The target is an Rrf2 family transcriptional regulator from Planctomycetota.

Target sequence: MISPHASARCLLPIARTNCSYADRPGQCDEKKEVIVKINQDFTMSVETVLFLKKRKNSDYLQASEIAKALNFSVGYLQKVIQMLSRQGIVECKRGRIGGVRVRAKVITLLDLWRATCGGLDYTDPVLDIMKRPLKAFADSMSKVVLYNRK

Starting binder sequence: GEAEKMMEEALNQPPPELREKVKKQMEENKKKEANDPSKKANDAIKEAIEEAAERGLADELKSEIPQFIFLNFAFLFKDKEDQVEYLRWAAQQ

The predicted pose of the binder on its target:
């Protein structure tokens, strides 16, 4: 049932057939990967934003503090925070008074999906029939506001 | 048809408590207006599944269709805590 190719890590460590480790760690030229997948990166991002919303977002919080409160691995959470930071959703500050805080004024589920699951763009002709459902999902996600700073 | 069968199969995969919550949201979704985003999403998935079956693409979309159905169920929820609980389950599938 479960394919070895479905794992989150690249399963082909042979040097010639492997992904470019320097440019895209953990990315593989896996042809059978699902284009649209609910994953833990997405769900962690949702929980993190909702947690930060409750704390009024004026203060930086260390990733370790967030991870402890939500029972996440600190290392895994930091990966997700980097995804959110890359998209301007949160901002990070180094040092003992640093950490993470919300940067964007408005955060929707769609924003988190794009940051953690990649785009909603694909060009596979076989998957073209899923284009309308995907667009309908994007519309739905764009209407779910998780955070709004006045 | 084929869409209804596949959605029924997907509906039975969550734990019983989540399953009942999804069923409740699906019944409420049937009563919504055609322009409602969740109604449009549900209809779009059904249409895509029927088209895939008609064109003989079921094997090629075997991995994709369940994820689209799971997403459809996730976005039926009004309660944020229920939605997060469902998304956690779905992410493990």
């Amino acid at each position: 049932m479960i394919s070895p190719h479905a794992s989150a890590r690249c399963l082909l460590p042979i040097a010639r057939t492997n992904c470019s480790y320097a440019d895209r760690p953990g990315q593989c030229d896996e042809k059978k990967e699902v284009i649209v997948k609910i994953n833990q990166d997405f769900t962690m991002s949702v929980e993190t934003v909702l947690f930060l919303k409750k704390r009024k977002n004026s203060d930086y919080l260390q990733a370790s503090e967030i991870a402890k409160a939500l029972n996440f691995s600190v290392g895994y959470l930091q990966k997700v925070i980097q995804m959110l930071s890359r998209q301007g959703i949160v901002e990070c500050k180094r040092g003992r008074i640093g950490g993470v805080r919300v940067r964007a004024k408005v955060i929707t589920l769609l924003d988190l999906w794009r940051a953690t699951c990649g785009g909603l763009d694909y060009t596979d002709p076989v998957l073209d029939i899923m284009k309308r459902p995907l667009k309908a999902f994007a519309d739905s996600m764009s209407k779910v506001v998780l955070y709004n700073r006045k | 048809g084929e869409a209804e069968k596949m959605m029924e199969e997907a509906l039975n995969q969550p734990p019983p408590e989540l399953r009942e919550k999804v069923k409740k949201q699906m019944e409420e979704n049937k009563k919504k207006e055609a322009n409602d985003p969740s109604k449009k999403a549900n209809d779009a998935i059904k249409e895509a599944i029927e088209e895939a079956a008609e064109r003989g693409l079921a094997d090629e979309l075997k991995s994709e269709i369940p994820q689209f159905i799971f997403l459809n169920f996730a976005f039926l929820f009004k309660d944020k805590e229920d939605q997060v609980e469902y998304l956690r389950w779905a992410a493990q599938q």

Every structure and binding effect described here is a computed estimate, and none has been measured.

## Variant 1

The binder's Asp59 has no lasting target contact, while its Gln67 touches the target's Val36 and Lys37 and hydrogen-bonds to the Ile38 backbone. Any predicted binding penalty from p.Asp59Lys/p.Gln67Lys?

Prediction: Yes, a penalty. No reliable pose emerges. Added positive charge near the target's Lys37 may be unwelcome, but either replacement could be responsible.

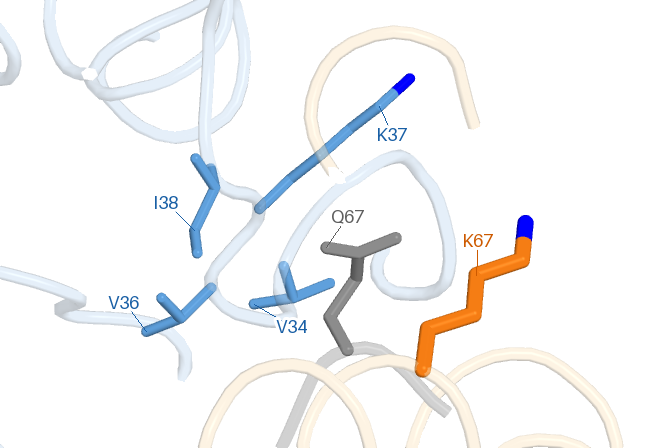
The binder's p.Gln67Lys beside target Val34, Val36, Lys37 and Ile38, with the old side chain gray, the new one orange and target residues blue. The close-ups each come from a single predicted structure, whose polar contacts are dashed; the text follows the consensus of the predictions, so the two can differ.

## Variant 2

The binder's Ile45 rests against the target's Pro133 and Phe137, and its Gln67 bonds to the target's backbone. Is p.Ile45Gln/p.Gln67Ile expected to bind better or worse than the parent sequence?

Prediction: Far worse. The binder's placement becomes uncertain. Glutamine brings a polar group to a hydrophobic patch, and isoleucine has no side-chain hydrogen bond to offer, so both are suspects.

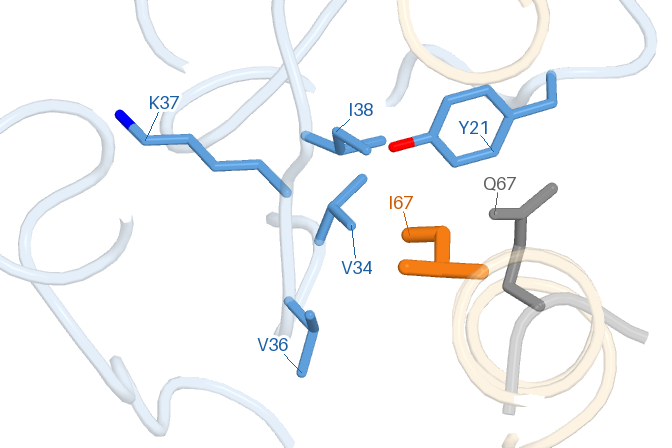
The binder's p.Gln67Ile near target Val36, Lys37 and Ile38.

## Variant 3

Ala90, in the binder's last helix, touches the target's Ile38. Does p.Ala90Leu weaken predicted binding?

Prediction: Yes, severely. The complex has no dependable arrangement. Leucine suits an isoleucine partner chemically, so the likely trouble is a lack of room.

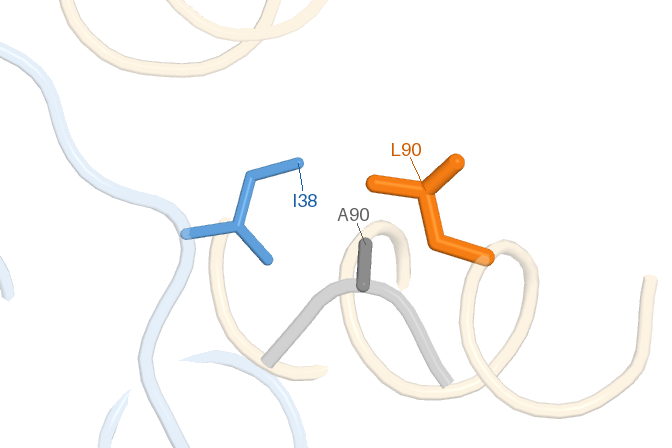
The binder's p.Ala90Leu by target Ile38, overlaid on the parent sequence's pose.

## Variant 4

Asn72, in the binder's fourth helix, lies against the target's Phe137. Judge p.Asn72Leu: does modelled binding drop?

Prediction: Yes, it drops sharply. No trustworthy pose remains to explain why. Evidently an aromatic neighbor does not guarantee that a greasier side chain will help.

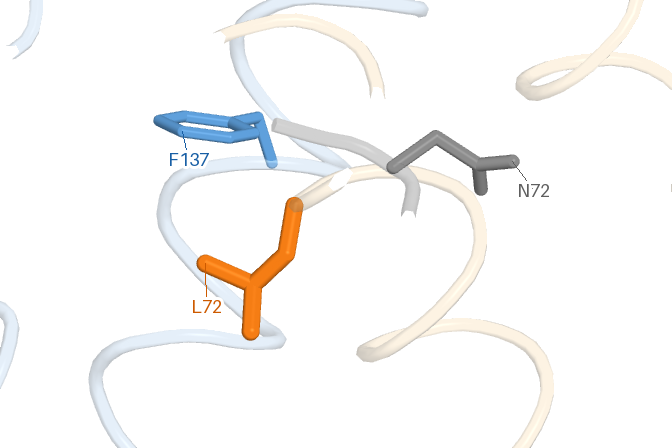
The binder's p.Asn72Leu next to target Phe137.

## Variant 5

The binder's Phe68 sits among the target's Val36, Met130, Leu134 and Phe137. Would p.Phe68Leu strengthen the predicted grip?

Prediction: Yes, it strengthens it, and the variant becomes the parent sequence. Leu68 keeps the target's Val36, Met130 and Phe137 and trades Leu134 for Pro133. Target Met130 now meets the binder's Leu61 in place of Ala48. A smaller, still hydrophobic side chain probably lets the surfaces settle together more easily.

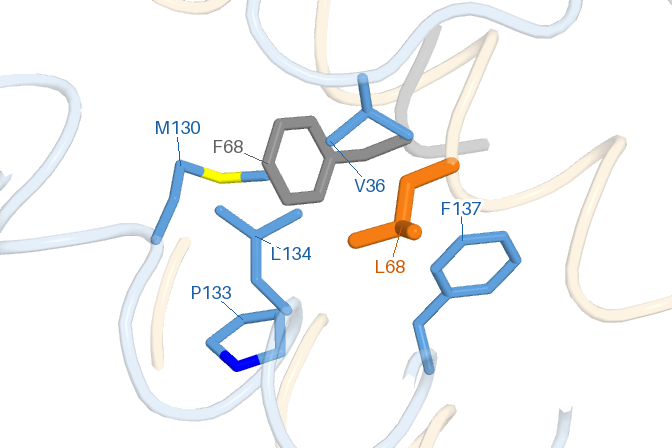
The binder's p.Phe68Leu among target Val36, Met130, Pro133, Leu134 and Phe137.

## Variant 6

Two turns along that helix, the binder's Phe75 touches the target's Phe137, Ser140, Met141 and Val144. Is computed binding worse or better with p.Phe75Ile?

Prediction: Better, and the replacement is kept. Ile75 retains only target Phe137 and Ser140, but the binder's Leu68 reaches target Leu134, its Lys80 meets Leu50, and its Glu81 forms a salt bridge with Lys54. Removing the ring may allow a closer fit elsewhere.

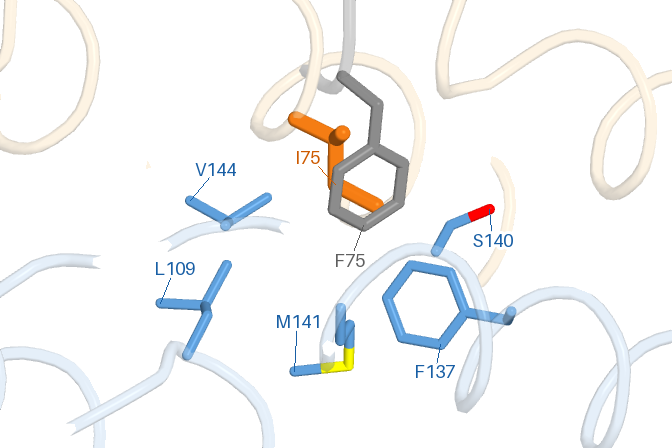
The binder's p.Phe75Ile near target Phe137, Ser140, Met141 and Val144.

## Variant 7

The binder's Ala48 touches the target's Pro133, while its Gln67 contacts Val36 and bonds to the Ile38 backbone. Is there a modelled binding cost to p.Ala48Glu/p.Gln67Tyr?

Prediction: Yes, a heavy one. Glu48 gains a salt bridge with target Arg132, and Tyr67 spreads over target Val34, Val36 and Lys37. However, the Ile38 bond disappears, the binder's Glu51 and Arg55 leave target Ile129, and Arg55 loses its salt bridge with target Asp128. The larger side chains may displace their neighbors, though their effects cannot be separated.

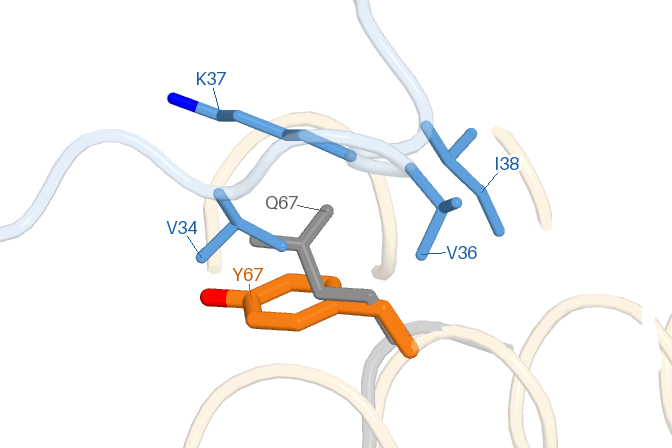
The binder's p.Gln67Tyr beside target Val34, Val36, Lys37 and Ile38.

## Variant 8

The binder's Leu71 nestles against the target's Ile38, Trp113 and Phe137. Suppose you are deciding whether to order p.Leu71Val: should you expect it to bind better or worse than the parent sequence?

Prediction: Worse. Val71 keeps the target's aromatic residues but loses Ile38, and the backbone of binder Pro37 loses its hydrogen bond to target Ser140. Valine is probably too short to span this pocket.

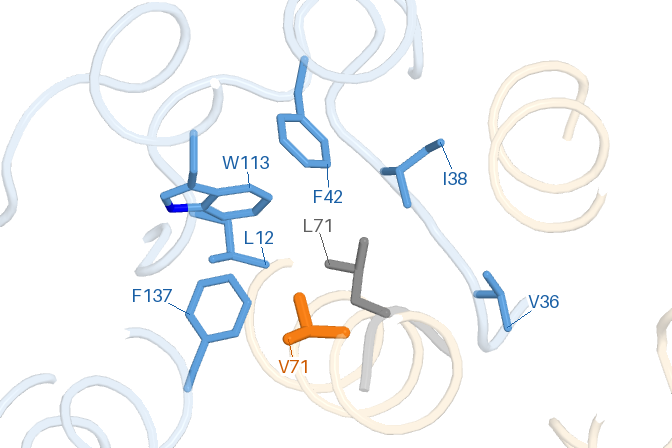
The binder's p.Leu71Val among target Ile38, Phe42, Trp113 and Phe137.

## Variant 9

Glu51, in the binder's third helix, leans on the target's Ile129. Does p.Glu51Tyr weaken computed binding?

Prediction: Yes, greatly. The binder cannot be placed with confidence. The ring may be too bulky, or the negative charge may matter near target Arg132, but no contacts settle the question.

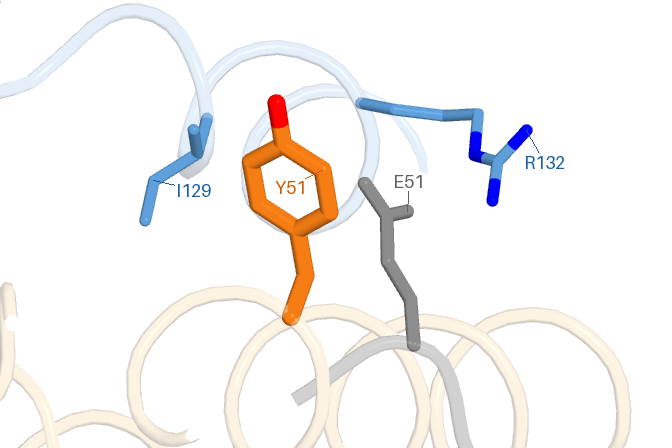
The binder's p.Glu51Tyr near target Ile129 and Arg132.

## Variant 10

The binder's Arg55 forms a salt bridge with target Asp128 and touches Ile129, while its Lys80 lies along target Leu50 and Leu146. Judge p.Arg55Pro/p.Lys80Pro: does predicted binding fall?

Prediction: Yes, it falls steeply. The pose shifts, leaving Pro55 without a stable partner and Pro80 against target Val144. Both positions are helical, and proline lacks the backbone amide hydrogen that helices use, so distortion may compound the lost contacts.

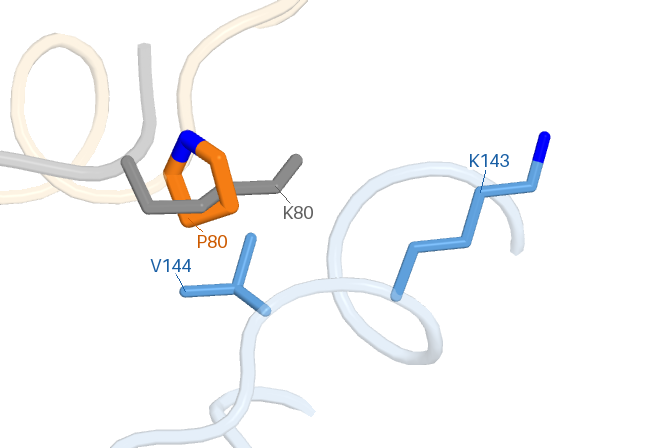
The binder's p.Lys80Pro near target Lys143 and Val144, with the parent sequence overlaid on the variant's pose.

## Variant 11

Near the binder's C-terminus, Ala91 touches the target's Ile38 and Asn39. Would p.Ala91Ser tighten the modelled hold on the target?

Prediction: Yes, it tightens it, and this is the new parent sequence. Ser91 contacts target Ile38 and Gln40 and hydrogen-bonds to Thr43, plausibly because it adds a hydroxyl with little bulk. The binder's Ile65 gains target Met130, and its Pro66 and Phe70 gain Val36. The gain comes despite losing the salt bridges of binder Arg55 and Glu81 and the bond from Gln67 to target Ile38.

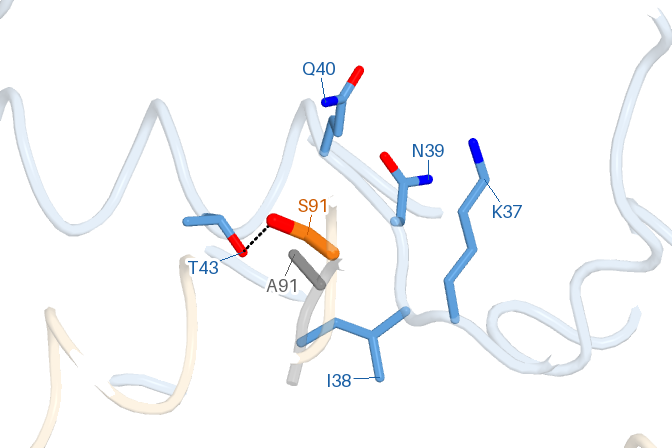
The binder's p.Ala91Ser near target Ile38, Asn39, Gln40 and Thr43.

## Variant 12

The binder's Leu71 now touches the target's Ile38, Phe42 and Phe137. Is predicted binding worse or better with p.Leu71Met?

Prediction: Neither; it is about the same, so leucine stays. Met71 keeps the same partners. Methionine is hydrophobic and flexible, and it apparently supplies the reach that valine lacks.

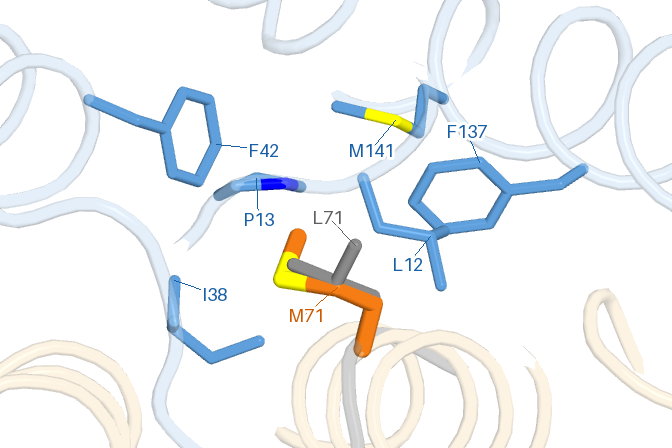
The binder's p.Leu71Met among target Ile38, Phe42, Phe137 and Met141.

## Variant 13

The binder's Glu64 touches target Leu127. In the current model, its Gln67 lies against target Leu11 and bonds to that residue's backbone. Any computed binding penalty from p.Glu64Asp/p.Gln67Glu?

Prediction: None; it is a bonus, and both replacements carry forward. Asp64 only grazes target Leu120 and Met130, Glu67 rests on Leu120, and the binder's Glu60 takes up Leu127. Added negative charge might suit the target's nearby Arg16, but no new salt bridge appears, and neither replacement can be credited alone.

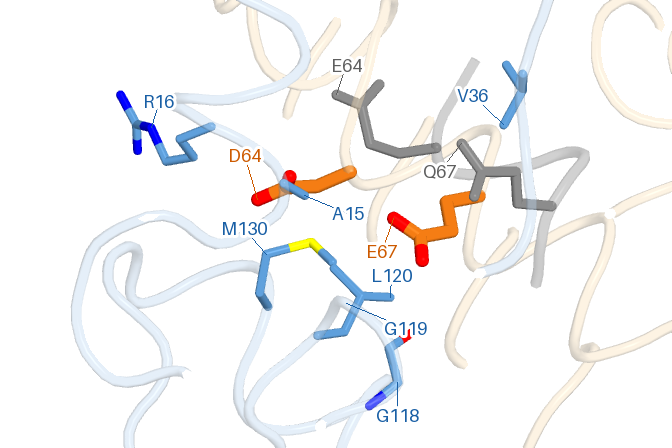
The binder's p.Glu64Asp/p.Gln67Glu near target Arg16, Val36, Leu120 and Met130.

## Variant 14

The binder's Glu60 now rests against the target's Leu127. With an order for p.Glu60Lys in mind, would you expect better or worse binding than from the parent sequence?

Prediction: Much worse. Lys60 touches target Val126 instead. That small move hardly explains so large a loss, though reversing the charge near target Arg16 could contribute.

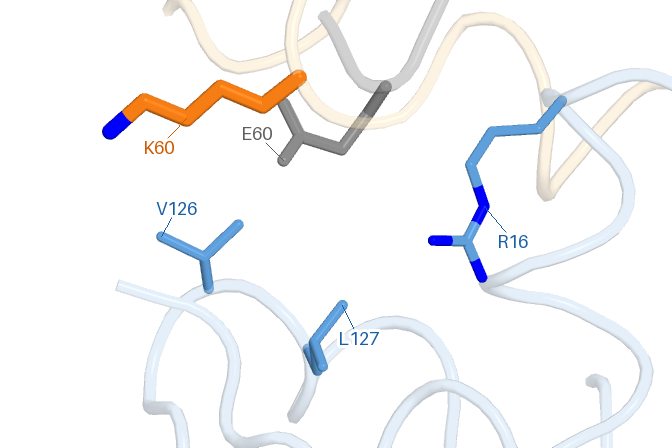
The binder's p.Glu60Lys near target Arg16, Val126 and Leu127.

## Variant 15

Leu76, in the binder's fourth helix, makes no persistent contact with the target. Does p.Leu76Met weaken modelled binding?

Prediction: No, binding looks unaffected, and the parent sequence stands. Met76 also stays clear of the target, so a similar hydrophobic side chain presumably changes little.

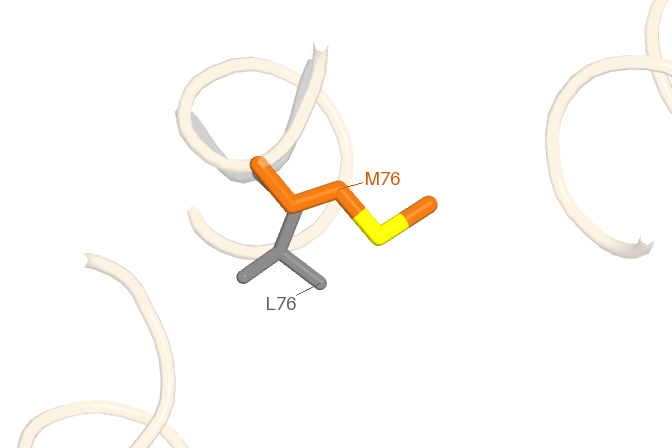
The binder's p.Leu76Met, with no target residue close enough to draw.

## Variant 16

The binder's Leu71 contacts target Ile38, Trp113 and Phe137, and its Arg88 forms a salt bridge with target Glu47. Judge p.Leu71Tyr/p.Arg88Val: does predicted binding drop?

Prediction: Yes, it plunges. No convincing pose is found. Tyrosine may overfill the pocket, and valine cannot form the salt bridge, so either could be the cause.

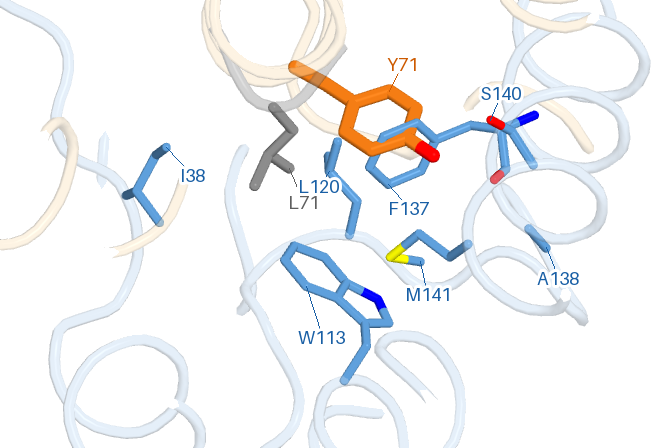
The binder's p.Leu71Tyr near target Ile38, Trp113 and Phe137, overlaid on the parent sequence's pose.

## What the target wants

The best design carries p.Glu64Asp/p.Gln67Glu/p.Phe68Leu/p.Phe75Ile/p.Ala91Ser. It is predicted to bind far better than the starting binder, with a confidently modelled interface.

Final binder sequence: GEAEKMMEEALNQPPPELREKVKKQMEENKKKEANDPSKKANDAIKEAIEEAAERGLADELKSDIPELIFLNFAILFKDKEDQVEYLRWASQQ

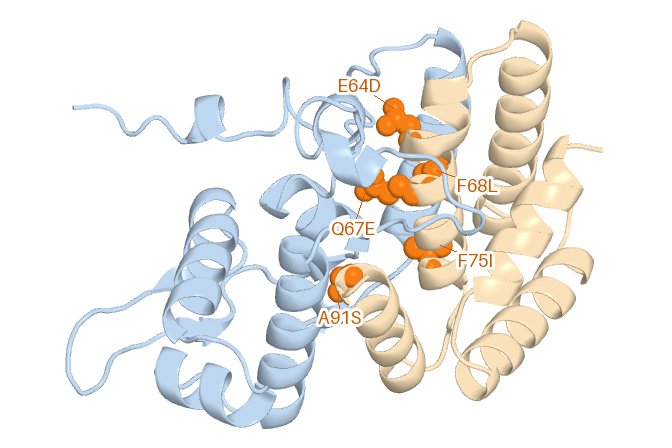
The whole final complex, with the target pale blue, the binder pale orange and side chains that differ from the start as orange spheres.

The predictions favor medium-sized hydrophobic side chains at binder positions 68, 71 and 75, all of which meet target Phe137. Leucine at 68 and isoleucine at 75 each outperform phenylalanine. Position 71, which also faces target Ile38 and Trp113, takes leucine or methionine, while valine seems too short.

Near target Ile38, the models prefer small binder residues: alanine at 90, and serine at 91 to bond with target Thr43. Around the rim they favor the binder's Glu60 and its Asp64 and Glu67, the latter tested only as a pair. The best design also keeps salt bridges from binder Glu47 to target Arg132 and from binder Arg88 to target Glu47, though neither is tested alone.

The predictions argue against leucine at binder position 72 or 90, tyrosine at 51, lysine at 60 and the paired prolines at 55 and 80. Above all, they discourage adding bulk merely because the target's surface is hydrophobic.